Target, the DsrH protein from Bermanella: MSHSNNLHLVQRSPFTHSSLKDCLNVASENDSILLMQDGVFALQQSLNPKQAIYAIKADCLARGLDTNLQNVQYLSMDEMVTLCSQHKQSISWF

Starting design, a 93-residue minibinder: HRKLRLYVVANEIDGRLNANAWVKYPDGRYEPARVFVEKTKKGRYDLRFEFLDDDGRLRTVPLDDFRSDDAAAIIVIDDDGRLRTTLFPRDNQ

Folding the sequences together gives this model.
């Protein structure tokens, strides 16, 4: 069943907010992390969580960030909607 | 005559709706929209969305304003995890 795990939408920079830290403290190993808005600045850190890492491509481009890191799947907003449908629920972290 | 596209993802768990929304602007940029959720006496949900329009003005718009033929997508995932889409042209099945 494709809806067994949570998708975490992290929308604030780890440099200004604890949103990613708080998310990682509660996320299950089988959950997924989607970086959006300023949350994409997390990609400037060395990230090695067990969870799958996604990022909104447009948010990365708007901030001058790489869109070709090998451990990150870059998505359009339409693909984000599809990803949300593949999880049990979506949880936003601001 | 620019059109804004609203993306909404909502989860209904134990009769509560948790919703996230974003507005996509004609230039491809998107920004979060604040979602106001009000549950009626019959357990239905009224949704309104607050966002900056293309002129930079703060607007609060009910869901019904986005149910026209405008390019908006809404996904609702119910307690059983089943996907429903309520707006054209999303195929989120």
């Amino acid at each position: 069943m494709s809806h067994s795990n949570n998708l975490h939408l992290v929308q604030r920079s780890p440099f200004t907010h604890s949103s990613l830290k708080d998310c990682l403290n509660v996320a299950s190993e089988n959950d997924s992390i989607l970086l959006m808005q300023d949350g994409v600045f997390a990609l400037q850190q060395s990230l090695n969580p067990k969870q799958a890492i996604y990022a909104i491509k447009a948010d990365c481009l708007a901030r001058g960030l790489d869109t070709n890191l090998q451990n990150v799947q870059y998505l359009s907003m339409d693909e984000m909607v599809t990803l949300c449908s593949q999880h049990k629920q979506s949880i936003s972290w601001f | 005559h620019r059109k804004l596209r609203l993306y909404v993802v909502a989860n209904e768990i134990d009769g509560r709706l948790n919703a996230n929304a974003w507005v996509k602007y004609p230039d491809g940029r998107y920004e979060p929209a604040r979602v106001f959720v009000e549950k009626t006496k019959k357990g239905r949900y009224d949704l309104r969305f607050e966002f900056l329009d293309d002129d930079g003005r703060l607007r609060t718009v009910p869901l019904d304003d986005f149910r026209s033929d405008d390019a908006a997508a809404i996904i609702v995932i119910d307690d059983d995890g089943r996907l429903r889409t309520t707006l054209f042209p999303r195929d989120n099945q």

The site covered a helical stretch of the target from Met77 to Gln86, the loop and strand that followed it, and neighbouring residues such as Met36. All structures and binding outcomes here came from prediction, and none was measured in an experiment.

In the starting model, the binder's Tyr7 lay against target Met77 and Asp78 and hydrogen-bonded to the aspartate. Binder Val9 met target Met80 and Cys84, while binder Trp22 covered Met36, Met77 and Met80. The binder's Asn11 and Asn20 hydrogen-bonded to the target's Ser90 backbone and Ser92, respectively. Each variant was compared with the parent, meaning the best design up to that point, and swaps always refer to binder positions.

After K39E, the binder was predicted to have about the same affinity as the parent. Neither the lysine nor the glutamate on this strand made steady contact with the target, which probably explained why reversing the charge mattered so little. The parent was kept.

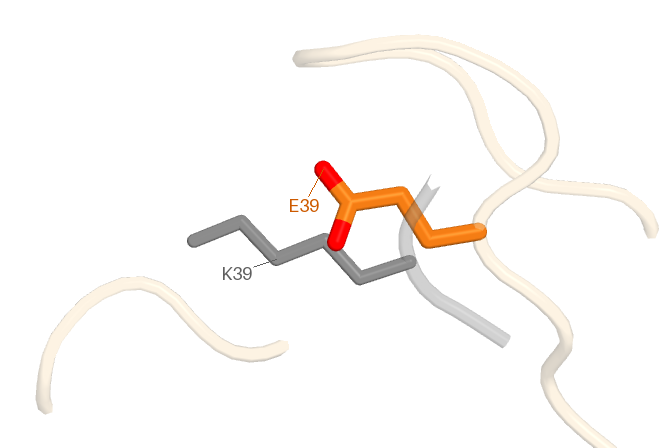
K39E, with no target residue near enough to draw; close-ups show the old side chain in gray, the new one in orange and target residues in blue. Throughout, dashed lines are the polar contacts of just the one model drawn; the discussion ignores those that don't recur across predictions.

The computed affinity with R90D roughly equalled the parent's. Binder Arg90, in a loop, had only grazed target Asp78, and the aspartate found no lasting partner. Binder Leu83 also left target Ser85, at no evident cost. The swap was not carried forward.

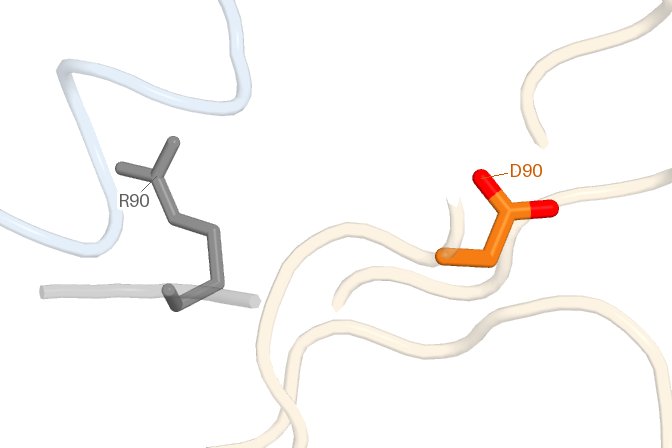
R90D, with the old binder laid onto the new pose and no target residue in range.

For Y7G, N20H, I75M and N92M together, the prediction was weakened binding. The variant could not be placed reliably on the target, so its contacts were unknown. Glycine removed the ring and hydroxyl that had met target Met77 and Asp78. The other swaps replaced the binder's partner for target Ser92, its contact with Val81, and a free loop residue. No single swap could be blamed, and all were dropped.

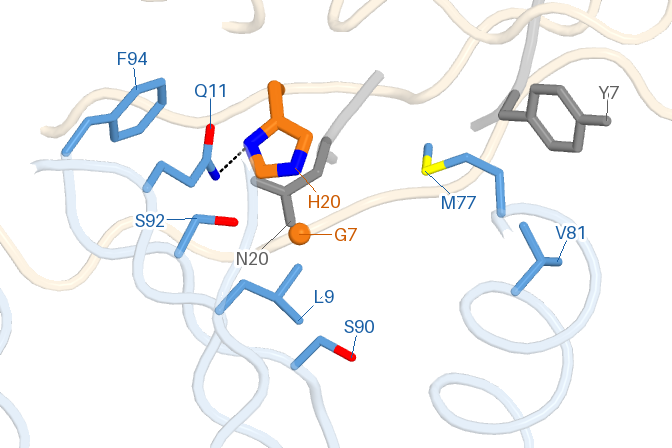
N20H and Y7G, with target residues including Met77, Val81, Ser92 and Phe94.

With N92E in place, the binder was expected to hold the target much as before. This loop position had no steady partner as either amide or acid. The contact between binder Leu83 and target Ser85 disappeared again, suggesting that it contributed little. The parent stayed.

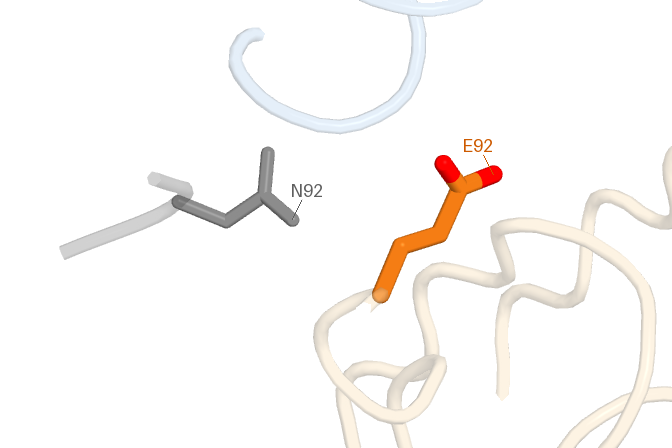
N92E, with the old binder overlaid on the new pose and no target residue close enough to show.

According to the model, P89D likely enhanced binding. Neither proline nor aspartate at this position in the binder's last strand touched the target steadily, so contacts did not explain the gain. Removing proline's ring may have freed the backbone leading into the terminal loop. This variant became the parent.

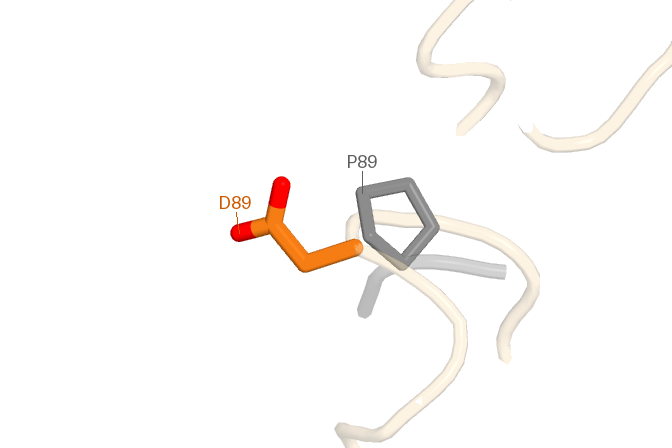
P89D, with no target residue within drawing distance.

After Y7V, N11H, N20S and W22F, the binder showed a large predicted loss in affinity. No dependable pose emerged. The smaller replacements for binder Tyr7 and Trp22 could plausibly cover less of the target's methionine patch, and both asparagines that had bonded to target Ser90 and Ser92 were changed too. The effects could not be separated, and the set was discarded.

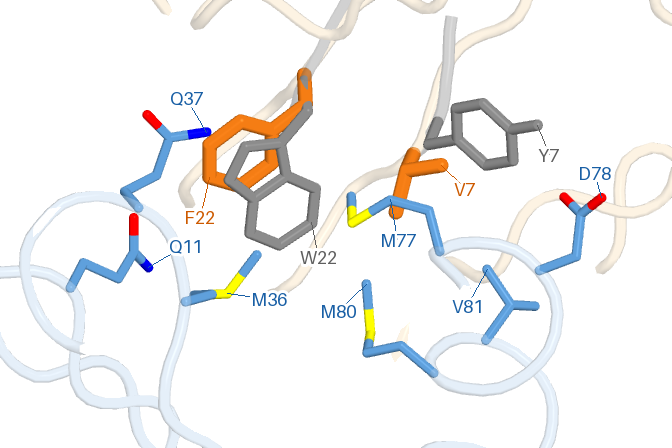
W22F and Y7V, with target residues including Met36, Met77, Asp78 and Met80.

The modelled affinity with E31L and P32E was about level with the parent's. Binder Pro32 had brushed target Gln37; now Leu31 did so, while Glu32 formed a salt bridge with target Arg12. Binder Tyr30 gained contacts with target Ile56 and Asp59, and Trp22 with Gln11, but those to target Ala58 and Ser85 lapsed. A new salt bridge thus brought no net benefit, perhaps because exposed charges are already well satisfied by water. Neither swap was kept.

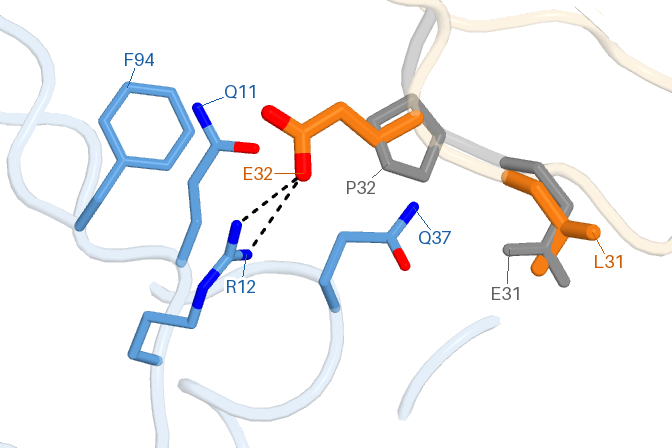
P32E and E31L, with target Gln11, Arg12, Gln37 and Phe94.

For E31R with V76E, the prediction was greatly improved binding. Neither strand position had steady target contact before or after, but the pose shifted. Binder Ile13 reached target Gln89, Asn20 reached Phe94 and Trp22 reached Gln11, while binder Ile75 and Leu83 left target Val81 and Ser85. The benefit seemed to be indirect, through how the binder sat, and could not be assigned to either swap alone. Both entered the parent.

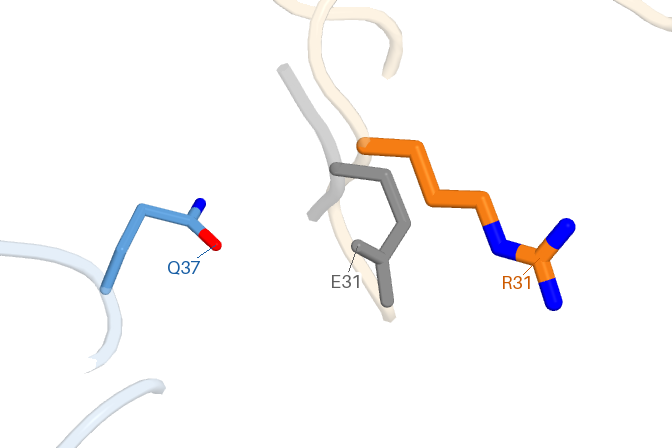
E31R, with target Gln37.

Once V37I was introduced, the binder was predicted to bind about as before. The extra methylene went onto a strand residue that stayed clear of the target. Binder Trp22 lost its contact with target Gln11 without apparent penalty. The parent was unchanged.

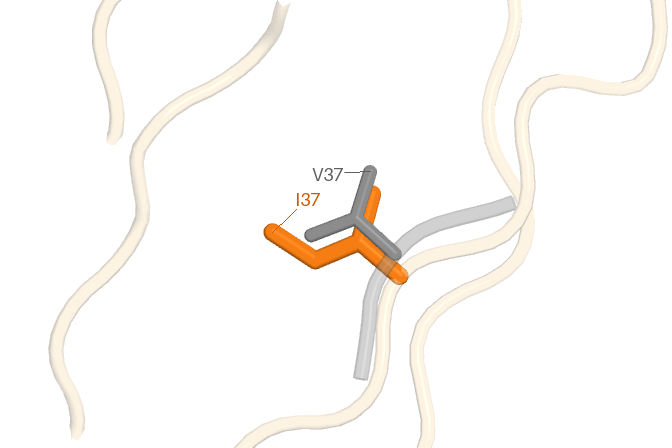
V37I, with no target residue near enough to appear.

By the model's account, R90D on the current parent likely diminished binding. Here binder Arg90 lay along target Lys88 and hydrogen-bonded to the backbone of Cys84, His87 and Lys88, as suits an arginine near the carbonyls at a helix end. The short aspartate only skimmed Ser85, His87 and Lys88, and binder Ile13 and Trp22 lost their contacts with target Gln89 and Gln11. The swap had been neutral earlier, presumably because the arginine then had little to lose. Arg90 was retained.

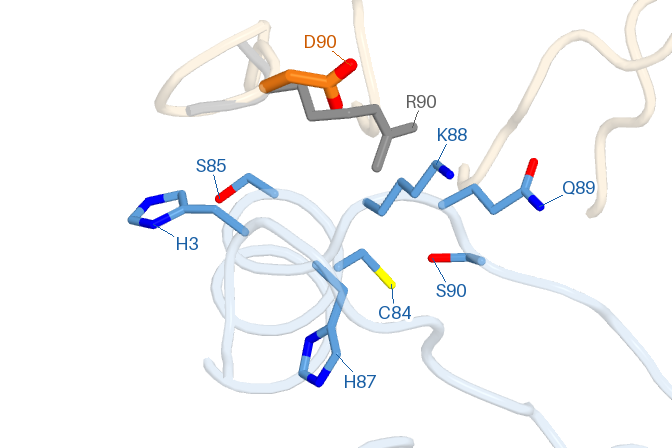
R90D, with target residues including Cys84, Ser85, His87 and Lys88.

After F88I, predicted affinity remained on a par with the parent's. Both side chains rested against target Val81 from the binder's last strand, suggesting that this spot needed a hydrophobic partner but not necessarily a ring. Phe88 stayed.

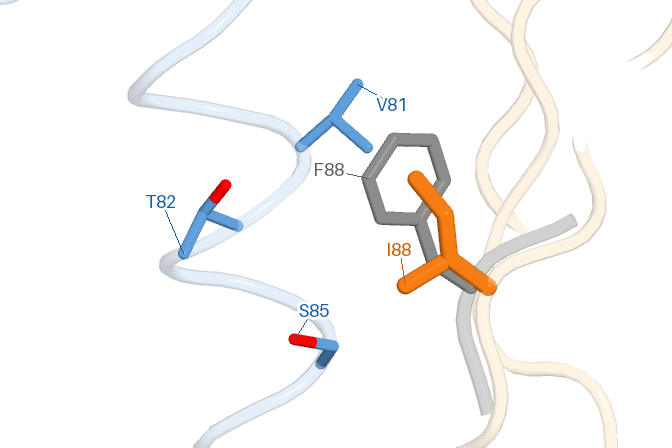
F88I, with target Val81, Thr82 and Ser85.

The expected affinity with R90Y approximately matched the parent's. Tyrosine gave up the arginine's hydrogen bonds to the target backbone but lay against target Lys88 and Gln89. Elsewhere, binder Asn11, Ile13 and Trp22 each lost some contact. Set beside the aspartate result, this suggested that a side chain large enough to lean on Lys88 mattered more than those particular bonds. The swap was not adopted.

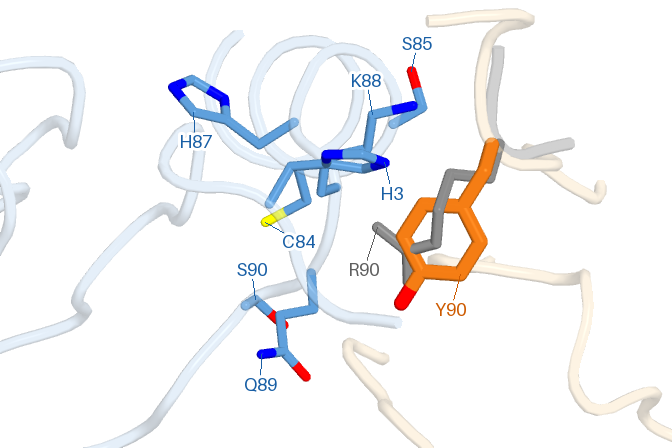
R90Y, with target residues including His87, Lys88 and Gln89.

For N11Q with R90D, the model called binding greatly weakened. Binder Gln11 kept the hydrogen bond to the backbone of target Ser90, but leaned on Ile91 where asparagine had met Gln89 and Ser90. Binder Asp90 again made only glancing contacts, and Ile13 left target Gln89. Since R90D alone had cost less on this parent, the longer amide at position 11 probably added to the loss. Both swaps were set aside.

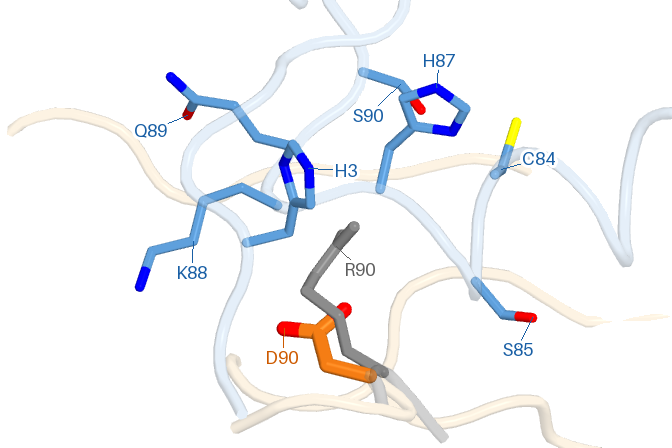
R90D, with target residues including Cys84, His87, Lys88 and Ser90.

With Y7M, W22I, D91S and Q93Y in place, the binder was predicted to bind far more loosely. Its position on the target was uncertain. Both aromatic rings over the target's methionines were gone, along with the groups that had hydrogen-bonded to Asp78 and Gln11. Binder Asp91 and Gln93 had bonded to target Ser85 and Met1 through the backbone, so the lost rings seemed the likelier cause, though this was not isolated. The parent stood.

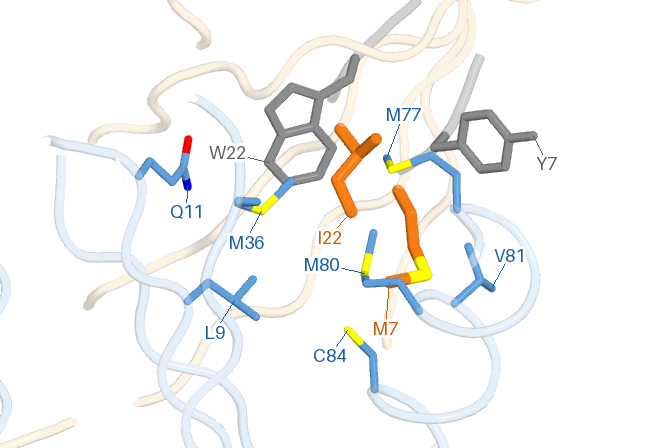
W22I and Y7M, with target residues including Gln11, Met36, Met77 and Met80.

The model indicated that I13F, S68N, I74V and L83R together likely enhanced binding. Binder Phe13 touched target Gln89 more lightly than isoleucine had, Val74 kept the contact with target Val81, and positions 68 and 83 remained clear of the target. Binder Tyr30 gained contact with target Gln37 and a hydrogen bond to Asp59. Binder Asn11 moved its hydrogen bond from the target's Ser90 backbone to Gln89, and Trp22 lost its bond to Gln11. The contacts singled out no swap as the cause, and all four passed into the parent.

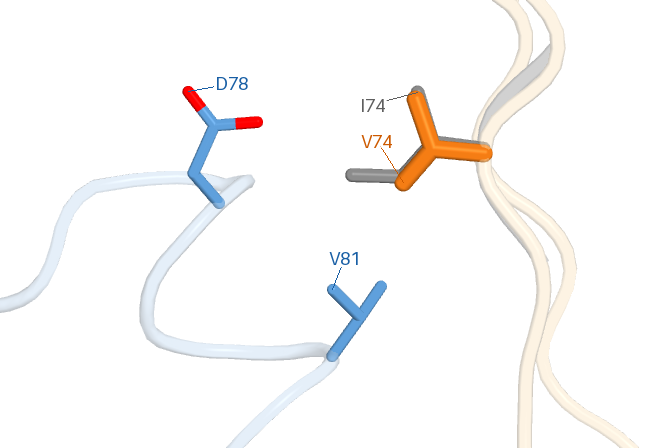
I74V, with target Asp78 and Val81.

After A72R, the binder showed a steep drop in computed affinity. Binder Ala72 had sat against target Val81. Arginine kept that contact, reached Cys84 and Ser85, and hydrogen-bonded to the Cys84 backbone. However, binder Ala71 and Asp91 both lost hold of target Ser85, and Asn11 switched back from Gln89 to Ser90. The long, charged side chain probably crowded a close fit against the helix, outweighing its added contacts. Ala72 was kept.

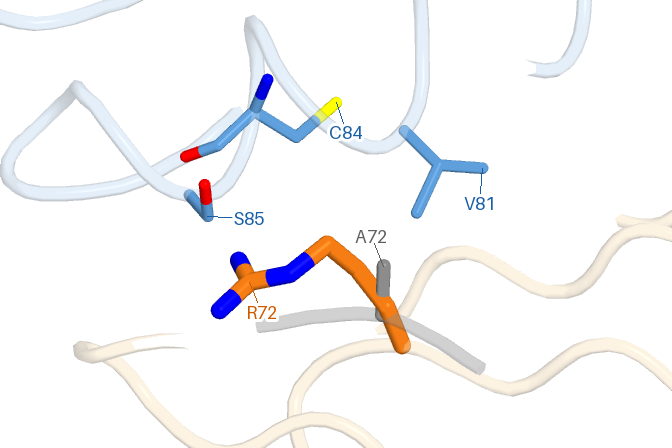
A72R, with target Val81, Cys84 and Ser85.

The predicted affinity with Y7F, V9L, Y30L and R90P fell far below the parent's. The model settled on no trustworthy arrangement. These swaps removed the hydroxyls that had bonded to target Asp78 and Asp59, enlarged the residue facing Met80 and Cys84, and took away the arginine beside Lys88. Any of them could have contributed, and none was retained.

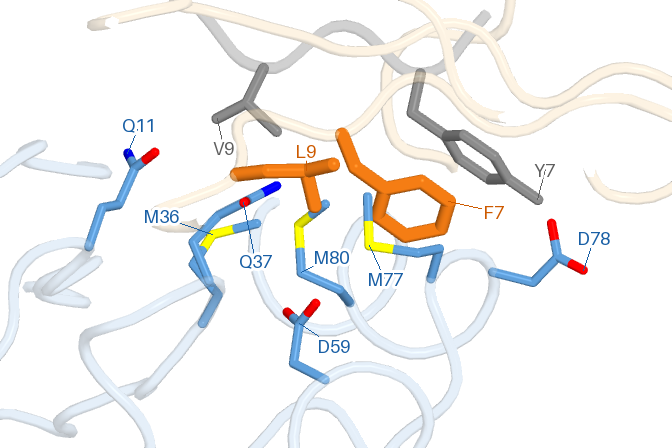
V9L and Y7F, laid onto the earlier design's pose, with target residues including Met77, Asp78 and Met80.

For V9Y, P32T, F88W and D91G, the prediction was much weaker binding. Binder Tyr9 kept target Cys84 but lost Met80, extending instead to Leu9 and Ser90, while binder Asn11 traded its bond to Gln89 for the Ser90 backbone. Binder Thr32 lost a faint touch on target Gln37, whereas Trp88 and Gly91 preserved the contacts with Val81 and Ser85. An oversized residue at position 9 was a plausible cause, but it was not tested alone. The variant was dropped.

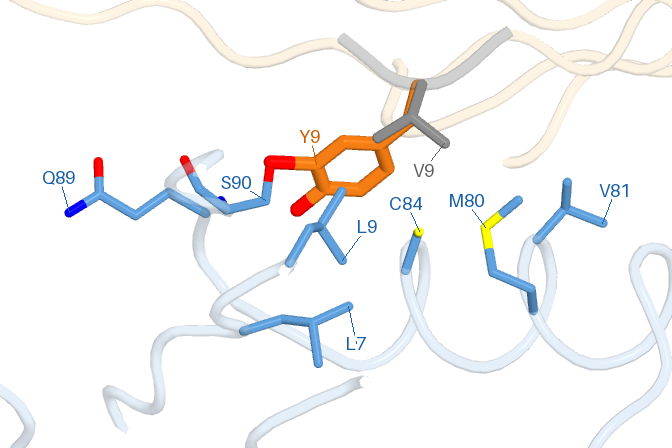
V9Y, with target residues including Leu9, Met80, Cys84 and Ser90.

The best design overall carried P89D, E31R, V76E, I13F, S68N, I74V and L83R. It was predicted to bind far better than the start, with a confidently modelled interface.

Final sequence: HRKLRLYVVANEFDGRLNANAWVKYPDGRYRPARVFVEKTKKGRYDLRFEFLDDDGRLRTVPLDDFRNDDAAAVIEIDDDGRRRTTLFDRDNQ

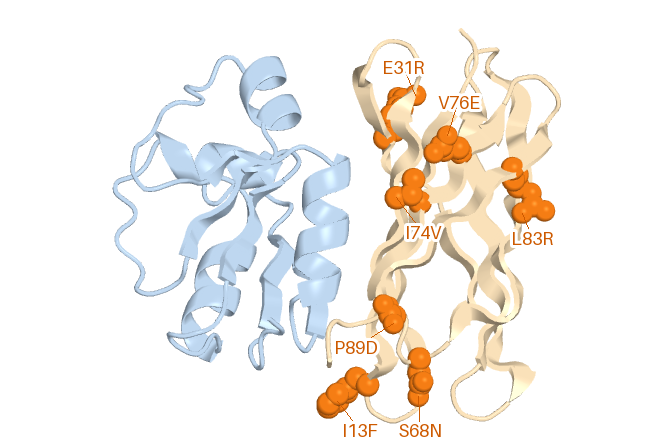
The final complex, with the target in pale blue, the binder in pale orange and side chains that differ from the start as orange spheres.

On this target, the predictions favored aromatic cover for Met36, Met77 and Met80, supplied by binder Tyr7, Trp22 and Tyr30, with the compact Val9 against Met80 and Cys84. The tyrosines also offered hydroxyls to target Asp78 and Asp59, and binder Arg5 formed a salt bridge with Asp78. Short amides at binder positions 11 and 20 suited target Gln89 and Ser92. Support for these preferences came from modelled contacts and combined swaps, so their individual weights remained uncertain.

Around target Val81, the predictions favored a small residue at binder position 72 and hydrophobic ones at 74 and 88. Position 90 did best with a large side chain, arginine or tyrosine, against target Lys88. The changes to avoid were stripping the central aromatics, putting arginine at 72, shortening an engaged Arg90 to aspartate and, more tentatively, enlarging positions 9 or 11. The predicted gains came with this core intact, mostly through swaps at positions that had little or no direct contact with the target.